Side-chain replacements in a minibinder against a Streptomyces protein

The target is a bacterial transcriptional activator domain-containing protein from Streptomyces.

Target sequence: MNHCENVDHDRVLRARTLLLGSGTINVHEEIDAYRVLTGVSPVVYLPRLARALLEFGTSGPRNPATRLPVLSEAAAAAERMDTAEPGRAPLLLEILEARREELHALGRTEEALAVGEEMARAAGEGPGTPGGGPGTPGGGPGTPGRRTV

Starting binder sequence: NSDEIVKIGGGYYRVKGFSWDDIPYLIKRLAYKIKQLKKTIKKYKSGEISKEEFKKQADSILIDIIEITILLILVLKEAIKAN

Predicted starting complex, target first:
């Protein structure tokens, strides 16, 4: 009866035990452990899941067609993070940049452009963009004489 | 460096490690959750949320605080071990 309505505590215990260990870890098992633990605490484990997927998608498989689904899952995980989390926007931007690079490598240029537009929106609207204030005057389009030198 | 993923046979493996950037990141996230808990307590004291809603929100925030604290301890232990 309780098994139908409860979080699978055996899966949670095994995931936690795997992550608490030292040494070498199978990357697929690590990612699956984070997937399980997002059910316990999305706040804590969505960033870990997204980071693990990003690292695997950029450093594991060599084929862009294999990397891209991994990076798409990473982006989905980062998007599920609370929008008020300060690390959300930087992590999402890293993942979107990696996705854009793989789309270019596959010749999917229009999709890469759409990702670039998504990156621009995420960078401009994220709560983690404090530097947009005083730090962007010198490159403005209204000072062409300075820019041409 | 110790985060490099290698293919061994049919699987992908990495050495567990830490990043010095994880520590301030987890501390910031812990502070954020503590701030959320303070806000939830204020809402309950002001009557903005019910006792049942307070228990639900506070339990969730406390679970998050516990999990962040566990991860922070583990990251610090790996940092001490590696250095």
């Amino acid at each position: 009866m309780n098994h139908c309505e409860n979080v699978d505590h055996d899966r949670v215990l095994r995931a936690r035990t795997l992550l608490l260990g030292s040494g070498t870890i199978n990357v697929h098992e690590e990612i699956d452990a984070y997937r399980v633990l997002t059910g316990v605490s999305p706040v804590v484990y969505l960033p870990r899941l997204a980071r693990a997927l990003l690292e695997f998608g950029t450093s594991g498989p060599r084929n862009p067609a294999t990397r891209l689904p991994v990076l798409s899952e990473a982006a989905a995980a980062a998007e599920r993070m609370d929008t008020a989390e300060p690390g959300r926007a930087p992590l999402l931007l890293e993942i979107l940049e990696a996705r854009r690079e793989e789309l270019h490598a596959l010749g999917r240029t229009e999709e890469a452009l759409a990702v670039g537009e998504e990156m621009a929106r995420a960078a401009g609207e994220g709560p983690g963009t404090p530097g947009g204030g005083p730090g962007t005057p010198g490159g403005g389009p209204g000072t062409p004489g300075r820019r041409t030198v | 460096n110790s985060d490099e993923i290698v293919k061994i046979g049919g699987g992908y493996y990495r050495v567990k490690g830490f990043s010095w950037d994880d520590i301030p990141y987890l501390i910031k996230r812990l502070a954020y959750k503590i701030k959320q808990l303070k806000k939830t307590i204020k809402k309950y004291k002001s009557g903005e949320i019910s006792k049942e809603e307070f228990k639900k929100q506070a339990d969730s925030i406390l679970i998050d605080i516990i999990e962040i604290t566990i991860l922070l301890i583990l990251v610090l232990k790996e940092a001490i071990k590696a250095n």

Every structure and binding outcome here comes from computation, and none from measurement.

The first trial is K33V+E67N. This variant is predicted to bind much less tightly than the parent sequence. In the parent, binder Glu67, in the second helix, forms a salt bridge with target Arg16 and a hydrogen bond with target Tyr45, while binder Lys33 only grazes target Val43. The variant has no reliable docked structure. Losing the acid is a plausible cause, but the two replacements cannot be separated.

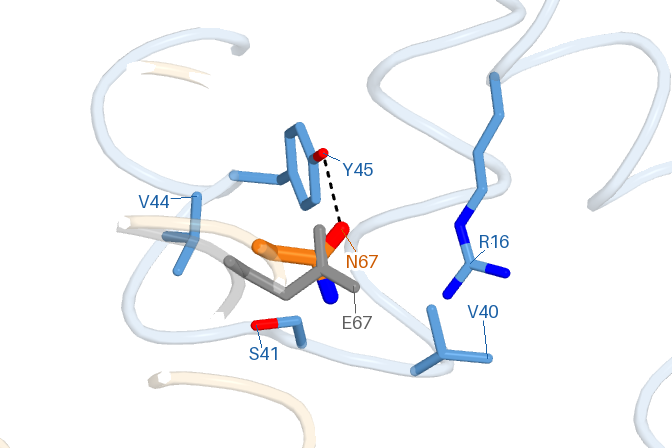
E67N near target Arg16, Ser41 and Tyr45, with the old side chain gray, the new one orange and target residues blue. Each close-up shows one of several predicted models, with close polar atoms joined by dashes; the discussion ignores those that don't recur across predictions.

The next trial is Y13F+R14N+E67F. Predicted affinity stands far below that of the parent sequence. On the binder's second strand, Tyr13 rests against target Thr24 and Asn26, and Arg14 pairs with target Glu30. Neutral residues at binder positions 14 and 67 rule out two salt bridges at once, which may explain why no convincing complex emerges.

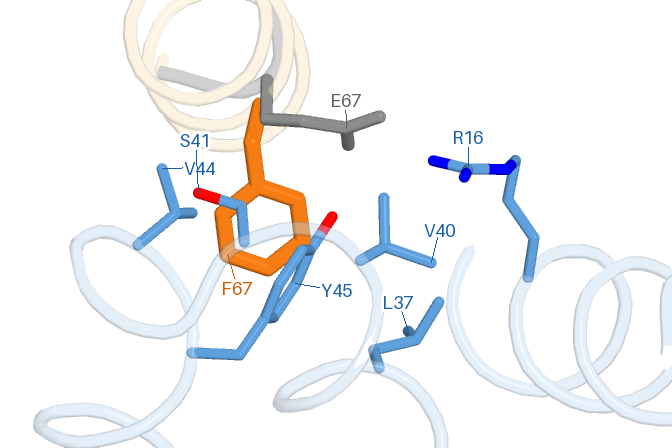
E67F, overlaid on the parent complex, near target Arg16, Val44 and Tyr45.

For the D59S variant, the predicted strength of binding grows. Neither aspartate nor serine at this second-helix position keeps a steady contact with the target. A hydrogen bond appears elsewhere, between binder Lys81 and target Ser22, but the local contacts do not explain the gain. D59S enters the parent sequence.

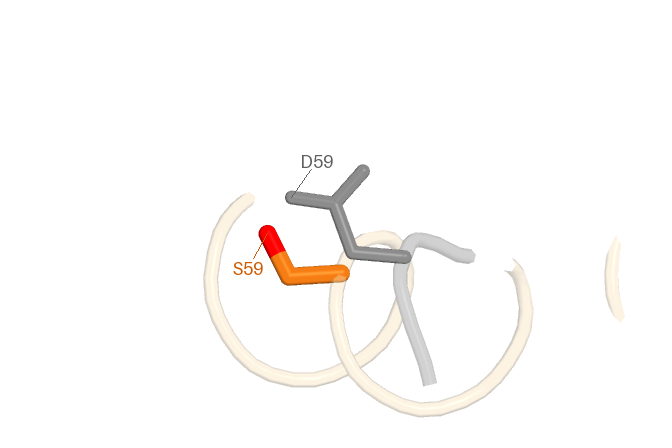
D59S, with no target residue close enough to draw.

Relative to the parent sequence, D22W+I63T+L71D is predicted to favor complex formation. In the binder's first helix, Asp22 paired with target Arg48; Trp22 instead lies against that arginine and target Tyr45. Binder Leu71 touched target Val44, Tyr45 and Arg48, whereas Asp71 forms a salt bridge with target Arg16 and a hydrogen bond with Tyr45. Binder position 63 loses only a marginal contact. The binder also shifts, bringing its Tyr25 against target Val44 and Arg48. One charge pair thus replaces another as aromatic packing increases, although no single replacement can take the credit. All three are carried forward.

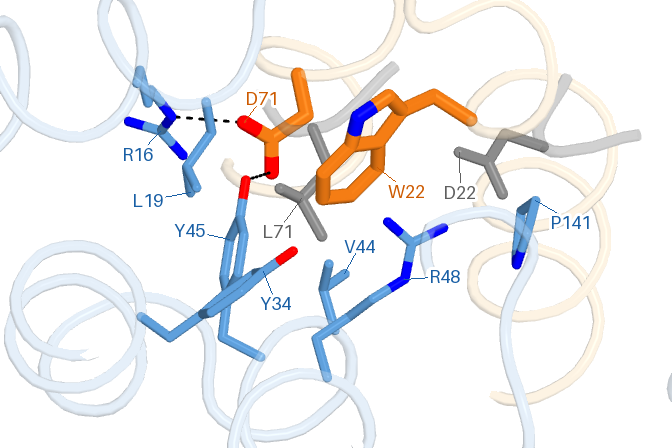
L71D and D22W near target Arg16, Tyr45 and Arg48, with the old binder overlaid on the new complex.

The W22Q variant engages the target far less strongly in the model than the parent sequence does. Glutamine hydrogen-bonds to target Arg48 and the backbone of Val43, but the binder moves, and its Arg14 loses a backbone hydrogen bond to target Ile25. The new polar contacts apparently cannot substitute for a broad indole ring packed against target Tyr45 and Arg48.

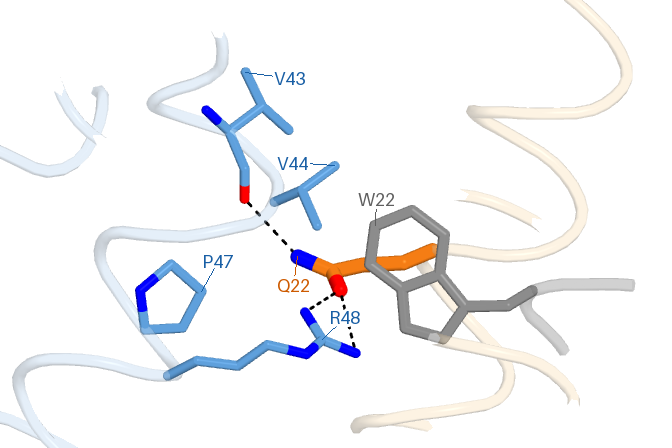
W22Q near target Val43 and Arg48, with the old binder overlaid on the new complex.

The next trial, R29F+D71E, severely impairs predicted binding. Binder Arg29, in the first helix, donates a hydrogen bond to the backbone of target Val43 and pairs with target Glu85; a phenylalanine side chain can do neither. Glutamate at binder position 71 keeps the charge but extends it by one carbon. Either change could be responsible, and the variant cannot be placed with confidence.

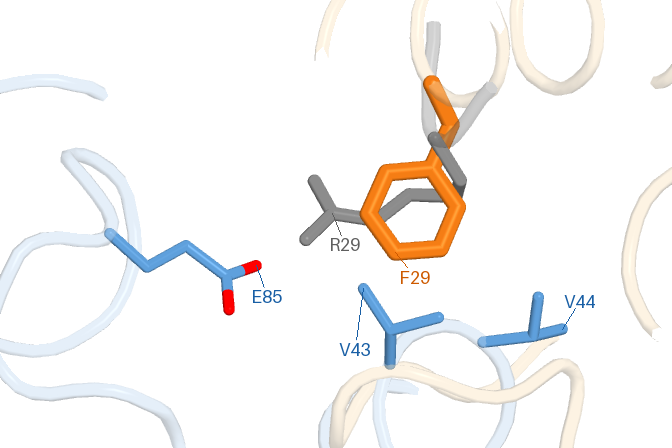
R29F, overlaid on the parent complex, near target Val43, Val44 and Glu85.

The E67Q+D71G+V75W variant is expected to bind much less tightly than the parent sequence. It removes both binder acids that pair with target Arg16 and puts a bulky ring where binder Val75 meets target Leu20. Glycine also tends to destabilize helices. Any of these could account for the lack of a dependable model of the complex.

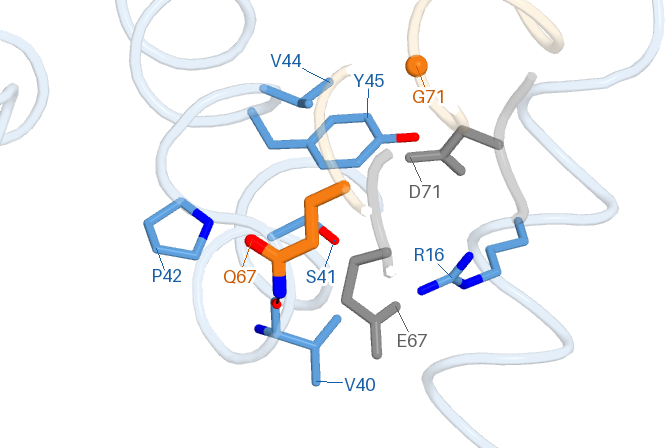
E67Q and D71G near target Arg16, Ser41 and Tyr45.

Computed affinity after R14M falls far below that of the parent sequence, and the binding position becomes uncertain. Binder Arg14 makes a backbone hydrogen bond with target Ile25, touches Val27 and forms a salt bridge with Glu30. Methionine could in principle supply the first two, so the positive charge, also absent in the earlier asparagine variant, probably matters.

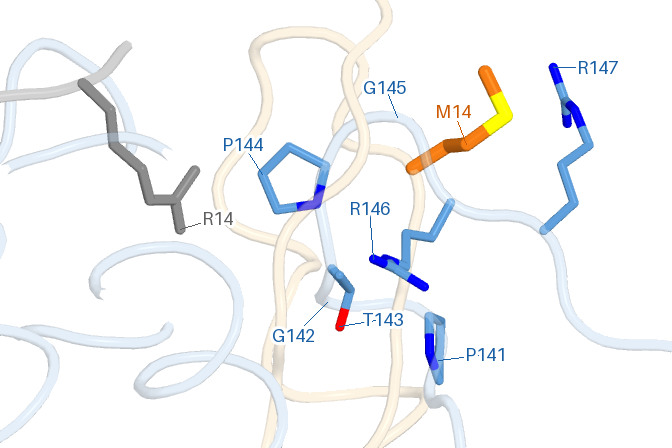
R14M, overlaid on the parent complex, near the target segment from Pro141 to Arg147.

For the Y25E variant, the predicted strength of binding shrinks sharply. Binder Tyr25, in the first helix, lies against target Val44 and Arg48 and hydrogen-bonds to the Val44 backbone. Glutamate trades these contacts for a salt bridge with Arg48, while binder Tyr32 and Ile68 lose touch with target Val43. A charge pair seems a poor exchange for the ring.

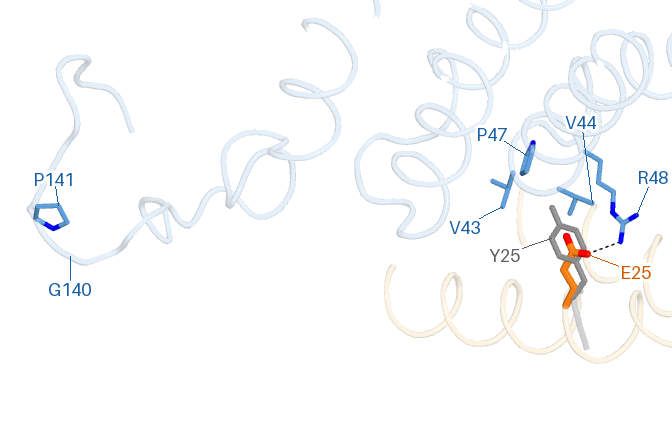
Y25E near target Val44, Pro47 and Arg48.

Relative to the parent sequence, Y32D+I68A strongly disfavors complex formation in the prediction. Binder Tyr32 contacts target Val43 and Glu85 and hydrogen-bonds to Asp82, while binder Ile68 covers target Val43 and Val44. Neither smaller replacement holds a steady contact, and binder Tyr25 and Leu26 lose interactions too. Uncovering the two valines is a likely cost, as is bringing an acid toward an acidic patch.

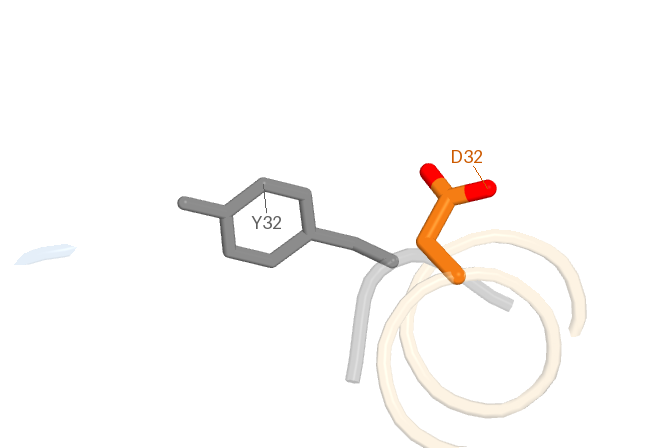
Y32D, with the old binder overlaid on the new complex and no target residue close enough to draw.

The G17K+Y25F variant is predicted to engage the target about as strongly as the parent sequence does. Binder loop position 17 merely brushes the target with either residue. Binder Phe25 lacks the tyrosine's hydrogen bond but still packs against target Val44 and Arg48, and now Pro47 as well. This suggests that the ring matters more than its hydroxyl, although Lys17 may mask a difference. The parent sequence is retained.

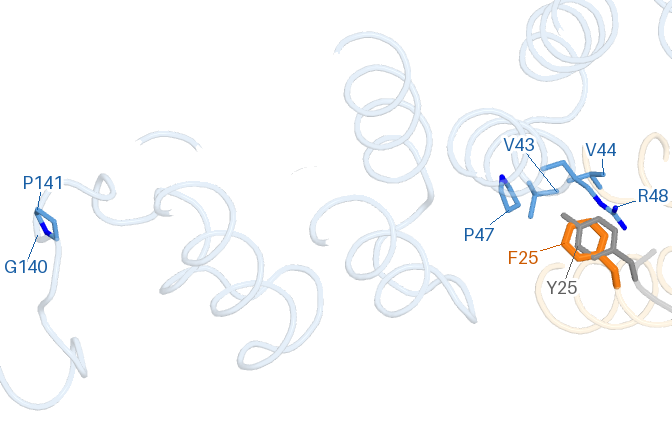
Y25F near target Val44, Pro47 and Arg48.

The next trial, Y25R, greatly weakens predicted binding and yields no trustworthy complex. Arginine removes the binder's ring from target Val44 and would put a positive charge near target Arg48. Since glutamate also fares badly here and phenylalanine is tolerated, lost aromatic packing is a better common explanation than repulsion alone.

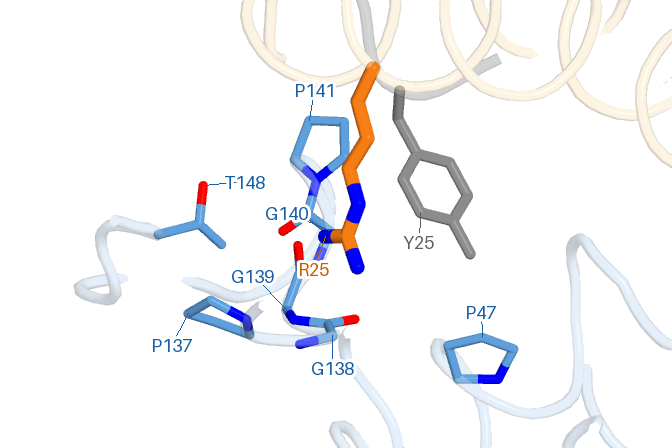
Y25R, overlaid on the parent complex, near target Pro47 and Pro137 to Pro141.

The P24D+K77I variant is expected to bind more tightly than the parent sequence. These positions, one in each binder helix, have no steady target contact before or after replacement, though binder Asp64 gains a contact with target Val43. An indirect effect through the helices is possible, but the contacts leave the cause unresolved. Both replacements join the parent sequence.

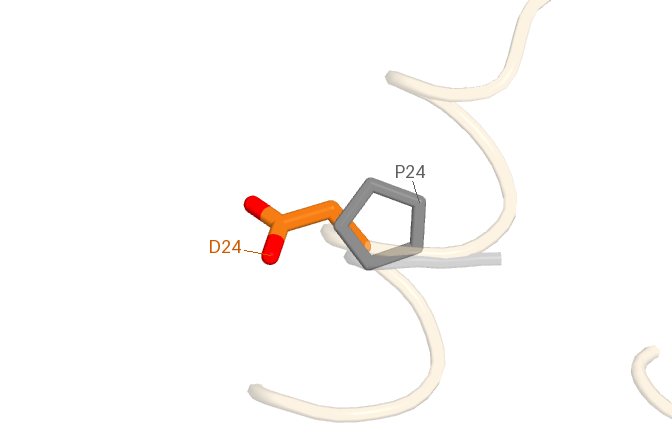
P24D, with no target residue close enough to draw.

Modelled affinity after Y32G stands far below that of the parent sequence. Glycine gives up the tyrosine's contacts with target Val43, Asp82 and Glu85. Binder Trp22 also leaves target Tyr45, and binder Tyr25 leaves target Val44, despite a few new contacts elsewhere. Because this replacement comes alone and adds no charge, it suggests that the large side chain helps seat the first helix, although glycine's flexibility may contribute.

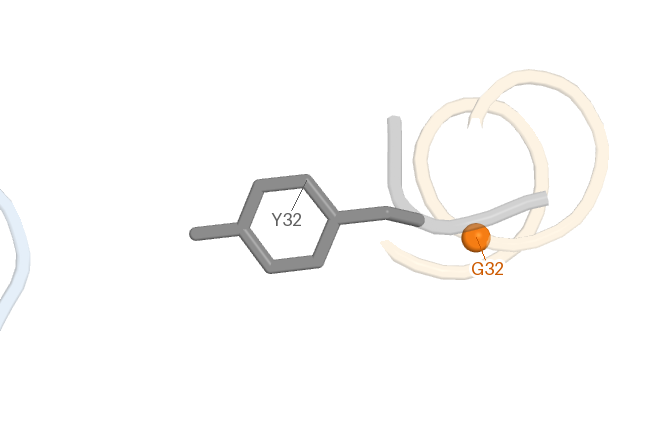
Y32G, with the old binder overlaid on the new complex and no target residue close enough to draw.

For the Y32T+D71Y variant, the predicted strength of binding drops steeply, and no clear docking arrangement remains. Threonine is probably too short to reach target Asp82 as binder Tyr32 does. Tyrosine at binder position 71 is bulky and cannot form the salt bridge with target Arg16. Their separate effects are unknown.

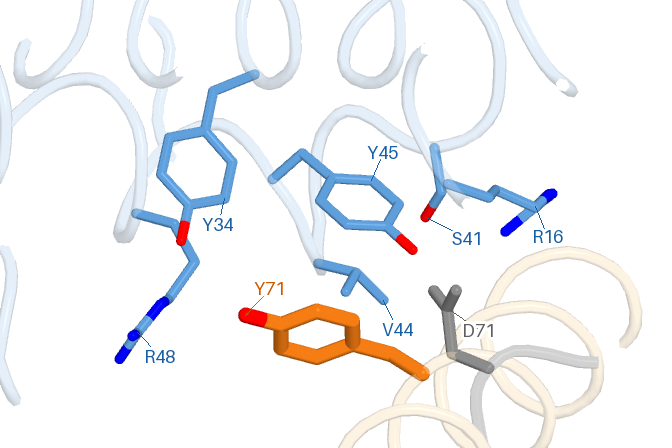
D71Y near target Arg16, Tyr45 and Arg48.

Relative to the parent sequence, D71L is predicted to disfavor complex formation strongly. The restored leucine packs against target Val44 and Tyr45 but forfeits the aspartate's salt bridge with Arg16 and hydrogen bond with Tyr45. Binder Glu67 loses its own bridge to target Arg16 as well. This reversion isolates Asp71 and suggests that, in this parent, its polar contacts are worth more than nonpolar packing.

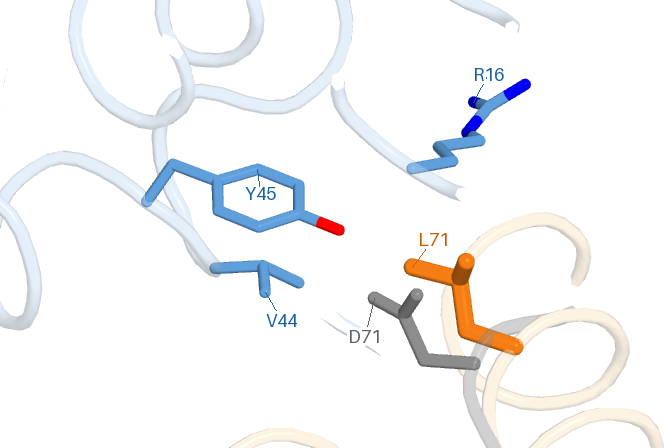
D71L near target Arg16, Val44 and Tyr45, with the old binder overlaid on the new complex.

The best design overall carries D22W+P24D+D59S+I63T+L71D+K77I. It has a confidently modelled interface and is predicted to bind far better than the starting binder.

Final binder sequence: NSDEIVKIGGGYYRVKGFSWDWIDYLIKRLAYKIKQLKKTIKKYKSGEISKEEFKKQASSILTDIIEITIDLILVLIEAIKAN

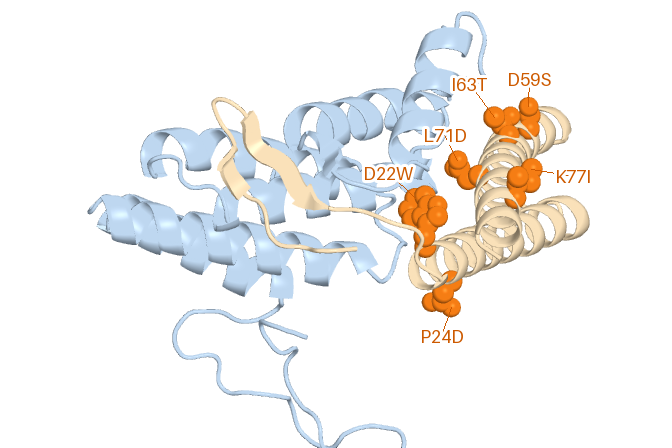
The final complex, with the target pale blue, the binder pale orange and side chains that differ from the start as orange spheres.

The predictions favor a binder that pairs its strand with target Ile25 and Val27 through the backbones of Arg14 and Tyr12, with the positive charge at position 14 meeting target Glu30. From the first helix, they favor tryptophan at 22 against target Tyr45 and Arg48, tyrosine or possibly phenylalanine at 25 against target Val44, and tyrosine at 32 reaching target Val43 and Asp82. From the second helix, they favor aspartate at 71 for target Arg16 and Tyr45.

Binder Arg29, Glu67 and Ile68 also appear worth keeping, for target Glu85, Arg16 and the two valines respectively, although each is replaced only in combination. The changes to avoid, on these predictions, are neutralizing the partners of target Arg16 or Glu30 and exchanging the first helix's aromatic rings for small, polar or charged residues, even when a new hydrogen bond or salt bridge results.